Minibinder variants against ribosomal RNA large subunit methyltransferase H

Target, ribosomal RNA large subunit methyltransferase H: MNITVLAVGTKMPRWVDEAVAEYAKRFGRDVAYALKEIKPEKRGAGVNAAQGMAAEEKRILEAIPQGAFLVVLDERGKAPTSVELAEHLKTWQQNGEHVCFVIGGADGMTDRLKQQARIMMRLSSLTLPHGMVRVLLTEQLYRAASILHNHPYHRE

Starting minibinder: GELEEEIEELKEMVRAMKEMLKEGTKHQRRFARRFIKRAKENMREVIEEAGLEGNEEYARVLQ

Folding the sequences together gives this model.
């Protein structure tokens, strides 16, 4: 199966990029994982939050793989347990889905983009620093894959 | 500079992960401990590459 993560935000600290890469490299041949950074729209100079999100939406929509199963990360989404996320992975694999997760920028994402999602998901009730969401998502996806394949990581 | 910015972002991350240690589920707490450890190890490498191993402020952050 294919998993694409579209994350708004560039120029992450080295420890963010290396943490994502560490978990990403652990996916076996069953999961083709890719994270693609979406350039954020700068605010100021006549660009407000709504205009910024709209510009970012256009870039996200252009990057979503054709026919992808769209999952958006939002605080109003449901937080699956690791077992529930593993069941999602199992179903996606059985259906041959290309799953696309979207992480919005600092202001979030447009309601229009959220309404296109097949699933609205939340990873934590805590407010996370910019860049932490992509790390946590990647780790949680790997944990779910390890449950599905009964790999020791999920018990550690 | 750029290294100073990364150190400040690490401090913010550590504070957020400490909140996860206090209020999170068992799984979240385990992730937070592992992530803090890994992030600090990574930052030590960056500091070493810059030749700043002797900086006491950075040493305190990485304790």
């Amino acid at each position: 199966m294919n998993i694409t993560v579209l994350a708004v935000g560039t120029k992450m600290p080295r420890w963010v990029d290396e943490a994502v890469a560490e978990y990403a490299k652990r996916f076996g041949r069953d999961v083709a994982y890719a994270l693609k950074e979406i350039k954020p729209e700068k605010r100021g100079a006549g660009v407000n939050a709504a205009q910024g999100m709209a510009a970012e939406e256009k870039r996200i929509l252009e990057a979503i793989p054709q026919g992808a199963f769209l999952v958006v990360l939002d605080e109003r989404g449901k937080a699956p347990t690791s077992v529930e996320l593993a069941e999602h992975l199992k179903t996606w694999q059985q259906n041959g889905e290309h799953v696309c997760f979207v992480i919005g920028g600092a202001d979030g994402m447009t309601d229009r983009l959220k309404q296109q999602a097949r699933i609205m998901m939340r990873l934590s009730s805590l407010t996370l620093p910019h860049g932490m969401v992509r790390v946590l998502l990647t780790e949680q996806l790997y944990r779910a894959a390890s449950i599905l394949h009964n790999h020791p990581y999920h018990r550690e | 500079g750029e290294l100073e910015e990364e150190i400040e972002e690490l401090k913010e991350m550590v504070r957020a992960m400490k909140e996860m240690l206090k209020e999170g589920t068992k799984h979240q707490r385990r992730f937070a401990r592992r992530f803090i450890k890994r992030a600090k190890e990574n930052m030590r490498e960056v500091i070493e590459e810059a030749g700043l191993e002797g900086n006491e402020e950075y040493a305190r952050v990485l304790q």

Every structure and outcome described here is computed, and none is measured.

Variant 1. E9M and F35L together improve predicted binding over the starting design. In binder helix 1, M9 keeps the contact with target P13 and adds H130, plausibly because an uncharged, flexible chain suits these rings. In helix 2, the smaller L35 still meets target W15, M132 and V135 but no longer reaches A19. Neither change can be credited alone, and both carry forward as the current lead.

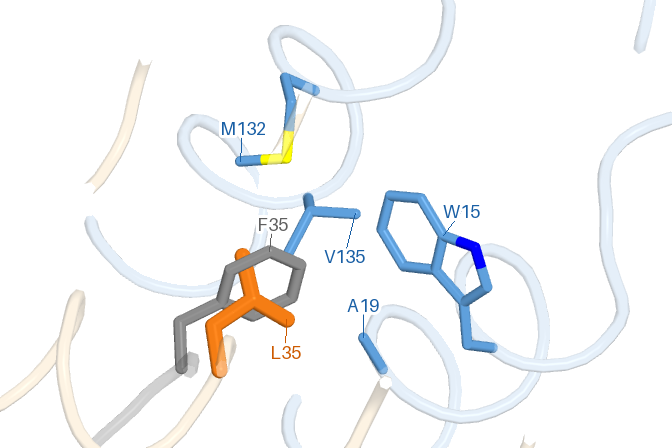
Binder change F35L near target W15, A19, M132 and V135, with the old side chain gray, the new one orange and target residues blue. Throughout, dashed lines are the polar contacts of just the one model drawn; some don't hold up in repeat predictions, and the text doesn't count them.

Variant 2. With M9T and M43I, predicted affinity decreases sharply. The shorter T9 touches target P13 but loses H130, while I43 in helix 2 gives up methionine's contact with target W15. Binder M13 also shifts off target M132 toward P13, V16 and P129. Both β-branched replacements may lack the reach of methionine.

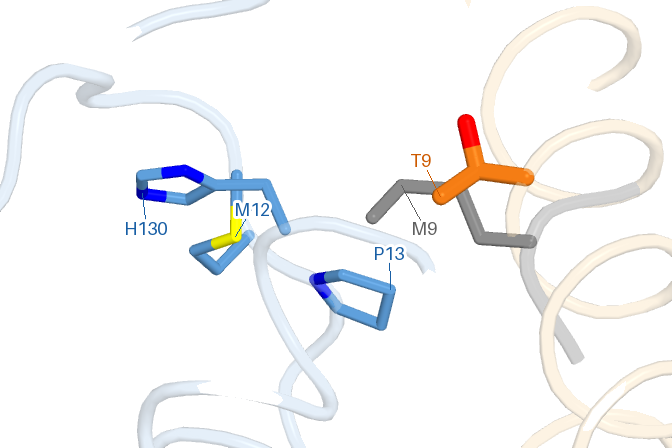
Binder change M9T beside target M12, P13 and H130.

Variant 3. M9G with E19L is a far poorer predicted binder than the current lead. Glycine has no side chain to lay against target P13 and H130, and may also loosen helix 1. Farther along that helix, L19 meets target L126 as the glutamate does. Binder M13 and L35 both lose target M132, suggesting a disturbance that extends to both helices.

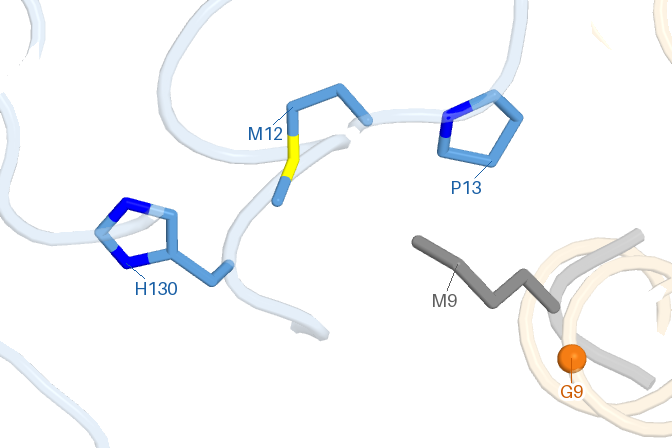
Binder change M9G with target M12, P13 and H130.

Variant 4. M17D and F31I are predicted to weaken binding greatly. In the current lead, M17 rests on target M132, and F31 lies against target Y23, V135, L136 and E139. The variant cannot be placed reliably, so its contacts are unknown. Burying a carboxylate and removing a broad aromatic ring could each be costly on this largely nonpolar surface.

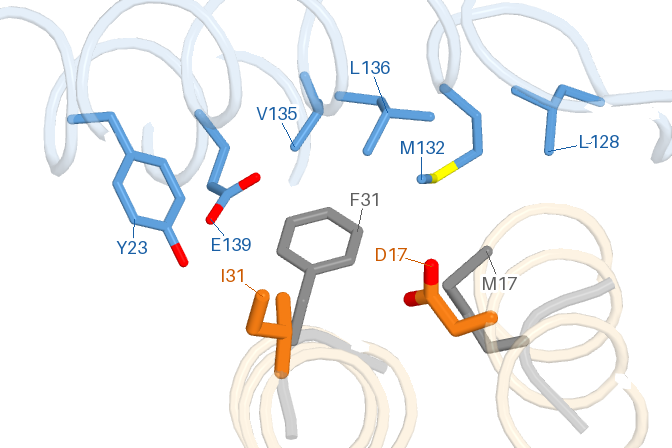
Binder changes F31I and M17D, overlaid on the earlier pose, with target Y23, M132, V135, L136 and E139.

Variant 5. The pair E6D and L10E underperforms in silico. In helix 1, the shorter D6 loses target P13. Binder E10 gains packing against target P13 and a hydrogen bond to W15, which leucine only grazes. Losses elsewhere may outweigh this: binder M13 and L35 leave target M132, and binder R34 loses its salt bridge to target E156.

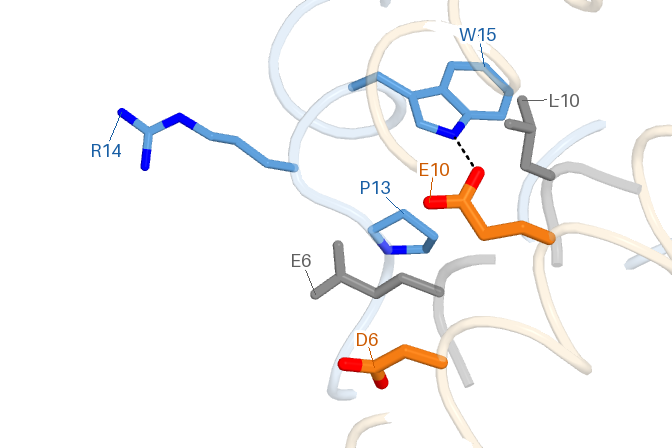
Binder changes L10E and E6D near target P13, R14 and W15.

Variant 6. E6F and E49Y strongly reduce predicted binding. The current lead sets E6 against target P13 and pairs E49, in helix 2, with target R14. No dependable complex emerges for the variant. Tyrosine cannot supply that salt bridge, and the added rings may be hard to accommodate.

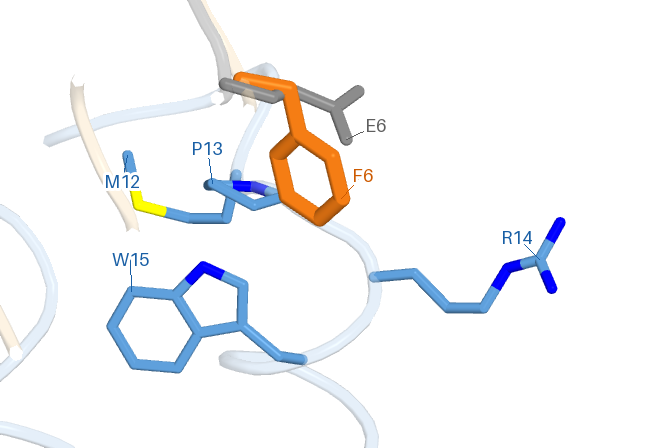
Binder change E6F, superimposed on the earlier pose, with target M12, P13, R14 and W15.

Variant 7. Combining E6T with M13Q gives a much poorer predicted binder. In the current lead, E6 touches target P13, and M13 lies against target W15 and M132. The variant's placement is uncertain. Glutamine is about as long as methionine, but its polar amide may be a poor match for these nonpolar neighbours.

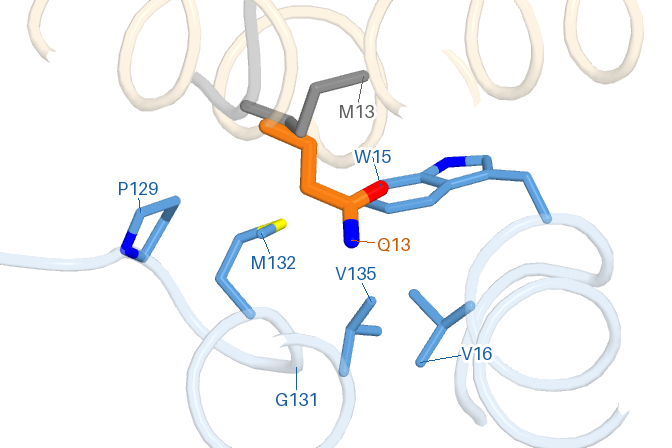
Binder change M13Q, laid over the earlier pose, among target W15, V16, P129 and M132.

Variant 8. Predicted affinity decreases with L10F and R38H. Binder F10 loses even leucine's faint contact with target W15. In helix 2, R38 forms a salt bridge with target E22, whereas the shorter, mostly neutral histidine only brushes target W15, E18 and A19. Binder M43 also leaves target W15, so the decline cannot be assigned to the salt bridge alone.

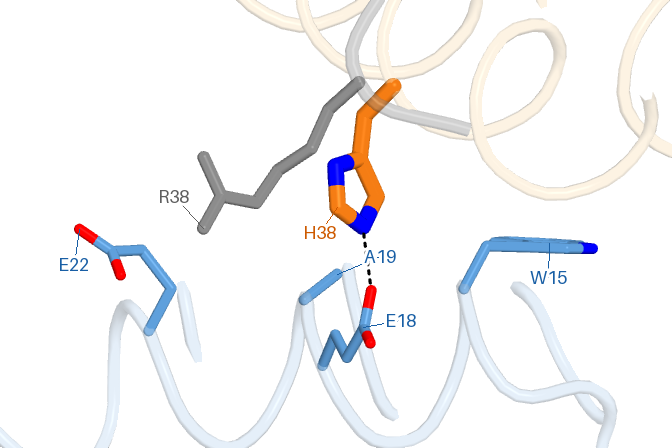
Binder change R38H near target W15, E18, A19 and E22.

Variant 9. F31W with R38Q underperforms the current lead in silico. Binder W31 keeps phenylalanine's partners, adds target M132 and hydrogen-bonds to target Y23. Neutral Q38 reduces the salt bridge with target E22 to a glancing contact, and binder M43 loses target W15. Richer contacts around the larger ring thus do not ensure a better design, although its own effect is unresolved.

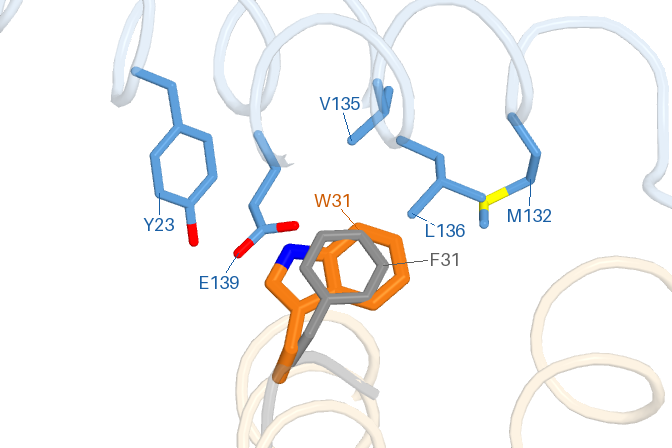
Binder change F31W among target Y23, M132, V135, L136 and E139.

Variant 10. L10W and N42L reduce predicted binding. Despite its size, binder W10 still only skims target W15. In helix 2, N42 hydrogen-bonds to target E18 and the W15 backbone; leucine touches both residues but its side chain can form neither bond, a plausible cost. Binder R38 also loses its bridge to target E22. Target M132 exchanges binder L35 for M20, and binder H27 gains target E139.

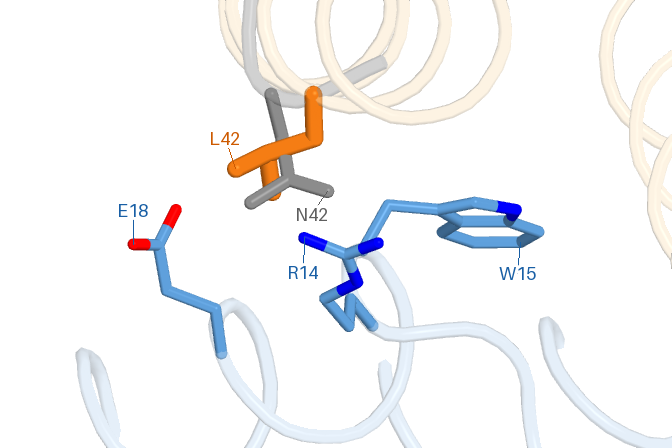
Binder change N42L beside target R14, W15 and E18.

Variant 11. With A39Y and N42W, predicted binding is greatly reduced. In the current lead, A39 and N42 sit a turn apart on helix 2, both against target W15. The variant has no trustworthy bound arrangement. Two large rings may crowd that tryptophan, and W42 is unlikely to reproduce asparagine's hydrogen bonds.

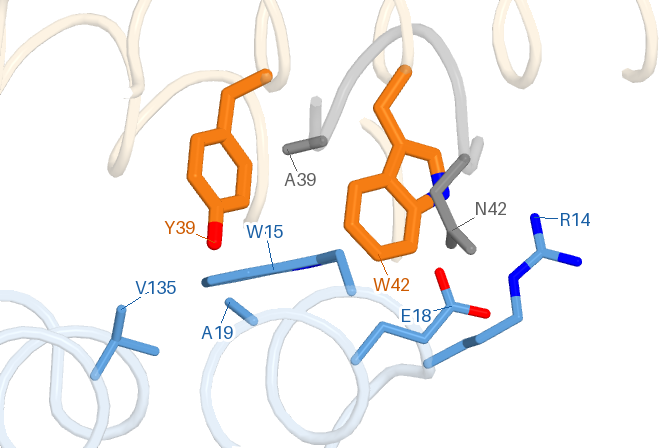
Binder changes N42W and A39Y with target R14, W15, E18, A19 and V135.

Variant 12. M20I plus V46M is predicted to weaken binding substantially. Before the changes, M20 in helix 1 contacts target L126, and V46 in helix 2 scarcely reaches target R14. The new complex is too uncertain for contacts to explain the result. Branched isoleucine may fit less well than flexible methionine, or the longer M46 may intrude.

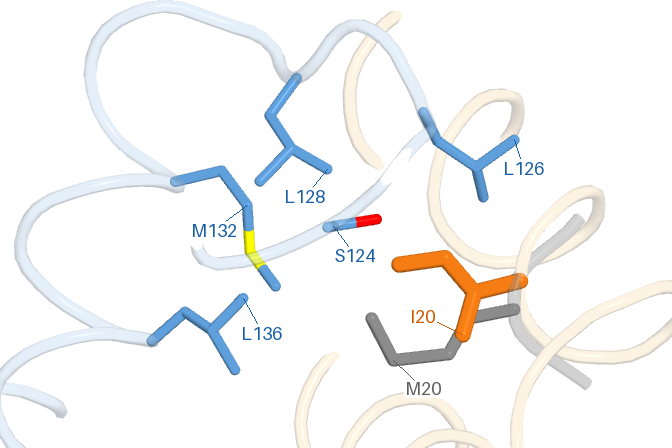
Binder change M20I near target S124, L126, L128, M132 and L136.

Variant 13. With K26E and L35Y, predicted affinity increases markedly. Binder Y35 keeps target W15, trades M132 and V135 for A19 and Y23, and hydrogen-bonds to Y23. A ring with a polar tip seems well suited to this patch. Binder M13 also spreads onto target P13 and V16 while retaining M132, although binder H27 loses target Y153 and E156. Position 26 in helix 2 makes no stable target contact before or after, but its charge reversal could act indirectly, so the credit stays with the pair. This variant becomes the current lead.

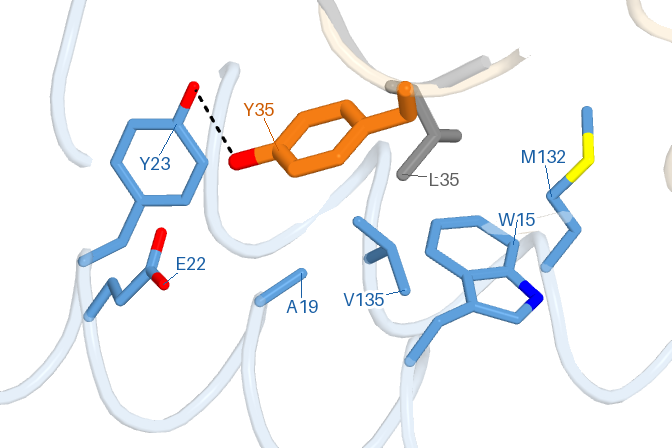
Binder change L35Y among target W15, A19, Y23, M132 and V135.

Variant 14. M13Q and R34Y make a far poorer predicted binder. In the current lead, M13 nestles among target P13, W15, V16, P129, G131 and M132. Binder R34, in helix 2, hydrogen-bonds to target Y23 and Y153 and forms a salt bridge with E156, despite the like charge of target R26 nearby. Modelling settles on no convincing complex, perhaps because the changes disturb both a nonpolar cluster and a polar network.

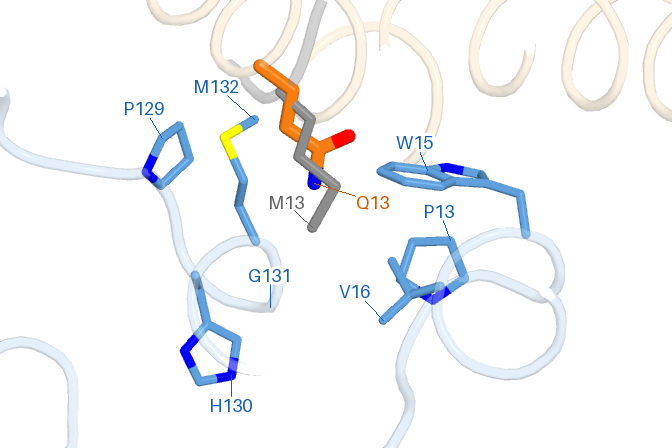
Binder change M13Q with target P13, W15, V16, P129, G131 and M132.

Variant 15. L10I with R34Y reduces predicted binding. Binder I10 preserves the contact with target P13, whereas Y34 loses arginine's hydrogen bonds and salt bridge and finds no lasting partner, the likelier cost. Binder E49 gains a bridge to target R14, while binder E19 leaves target L126. The decline is smaller than in variant 14, suggesting that M13Q adds damage there.

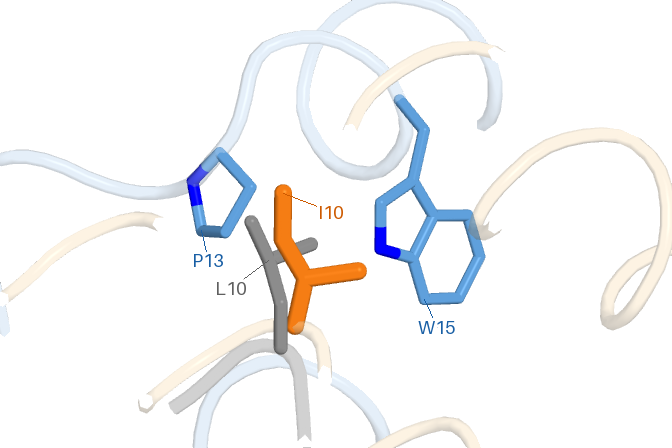
Binder change L10I beside target P13 and W15.

Variant 16. E6T and R38P leave predicted binding essentially unchanged. Binder T6 still touches target P13, while P38 gives up the salt bridge to target E22 and only grazes W15. Proline usually strains a helix, and the contacts do not explain its tolerance here. The bridge appears dispensable in this setting, but neither change is carried forward.

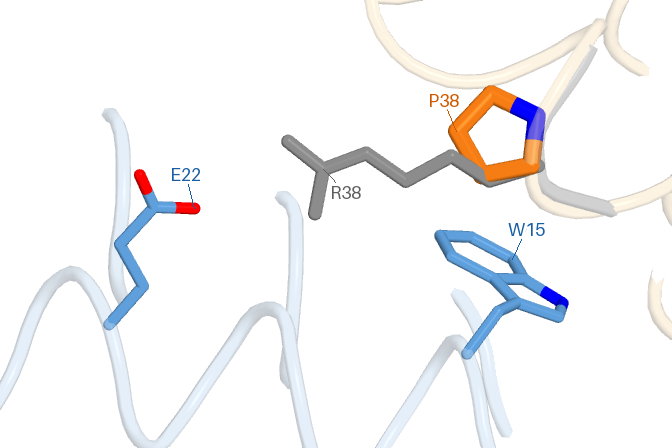
Binder change R38P near target W15 and E22.

The best design overall is variant 13, a far better predicted binder than the start, with a confidently modelled interface. Its net changes are E9M, K26E and F35Y.

Final sequence: GELEEEIEMLKEMVRAMKEMLKEGTEHQRRFARRYIKRAKENMREVIEEAGLEGNEEYARVLQ

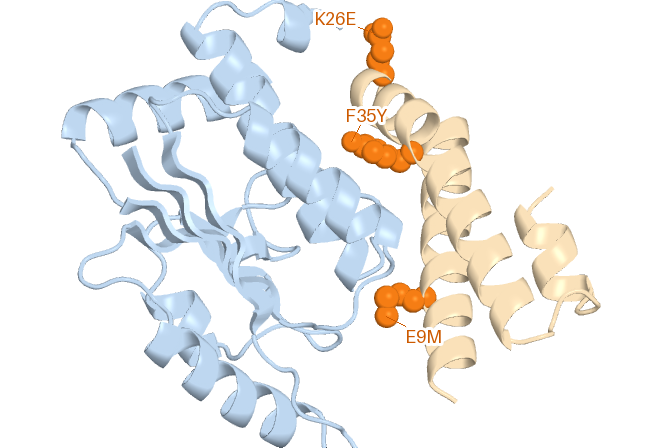
The whole final complex, with the target pale blue, the binder pale orange and side chains that differ from the start as orange spheres.

The predictions favor a nonpolar binder face over target P13, W15, P129, M132, V135 and L136. Helix 1 supplies flexible methionines at 9, 13, 17 and 20, with leucine at 10. Helix 2 supplies phenylalanine at 31, a small alanine at 39 against target W15, and tyrosine at 35 to hydrogen-bond with target Y23, favored together with glutamate at binder position 26.

Around this core, they favor keeping binder R34 for target Y23, Y153 and E156, and binder N42 for hydrogen bonds to the target backbone at R14 and W15. Binder positions 6 and 38 appear to allow some variation. The predictions disfavor designs with short side chains at 9, polar ones at 13 or 17, isoleucine at 20 or 31, or bulky rings at 39 and 42, as well as designs that pull binder M13 off target M132. Because the changes come in pairs, each single-position preference remains an inference.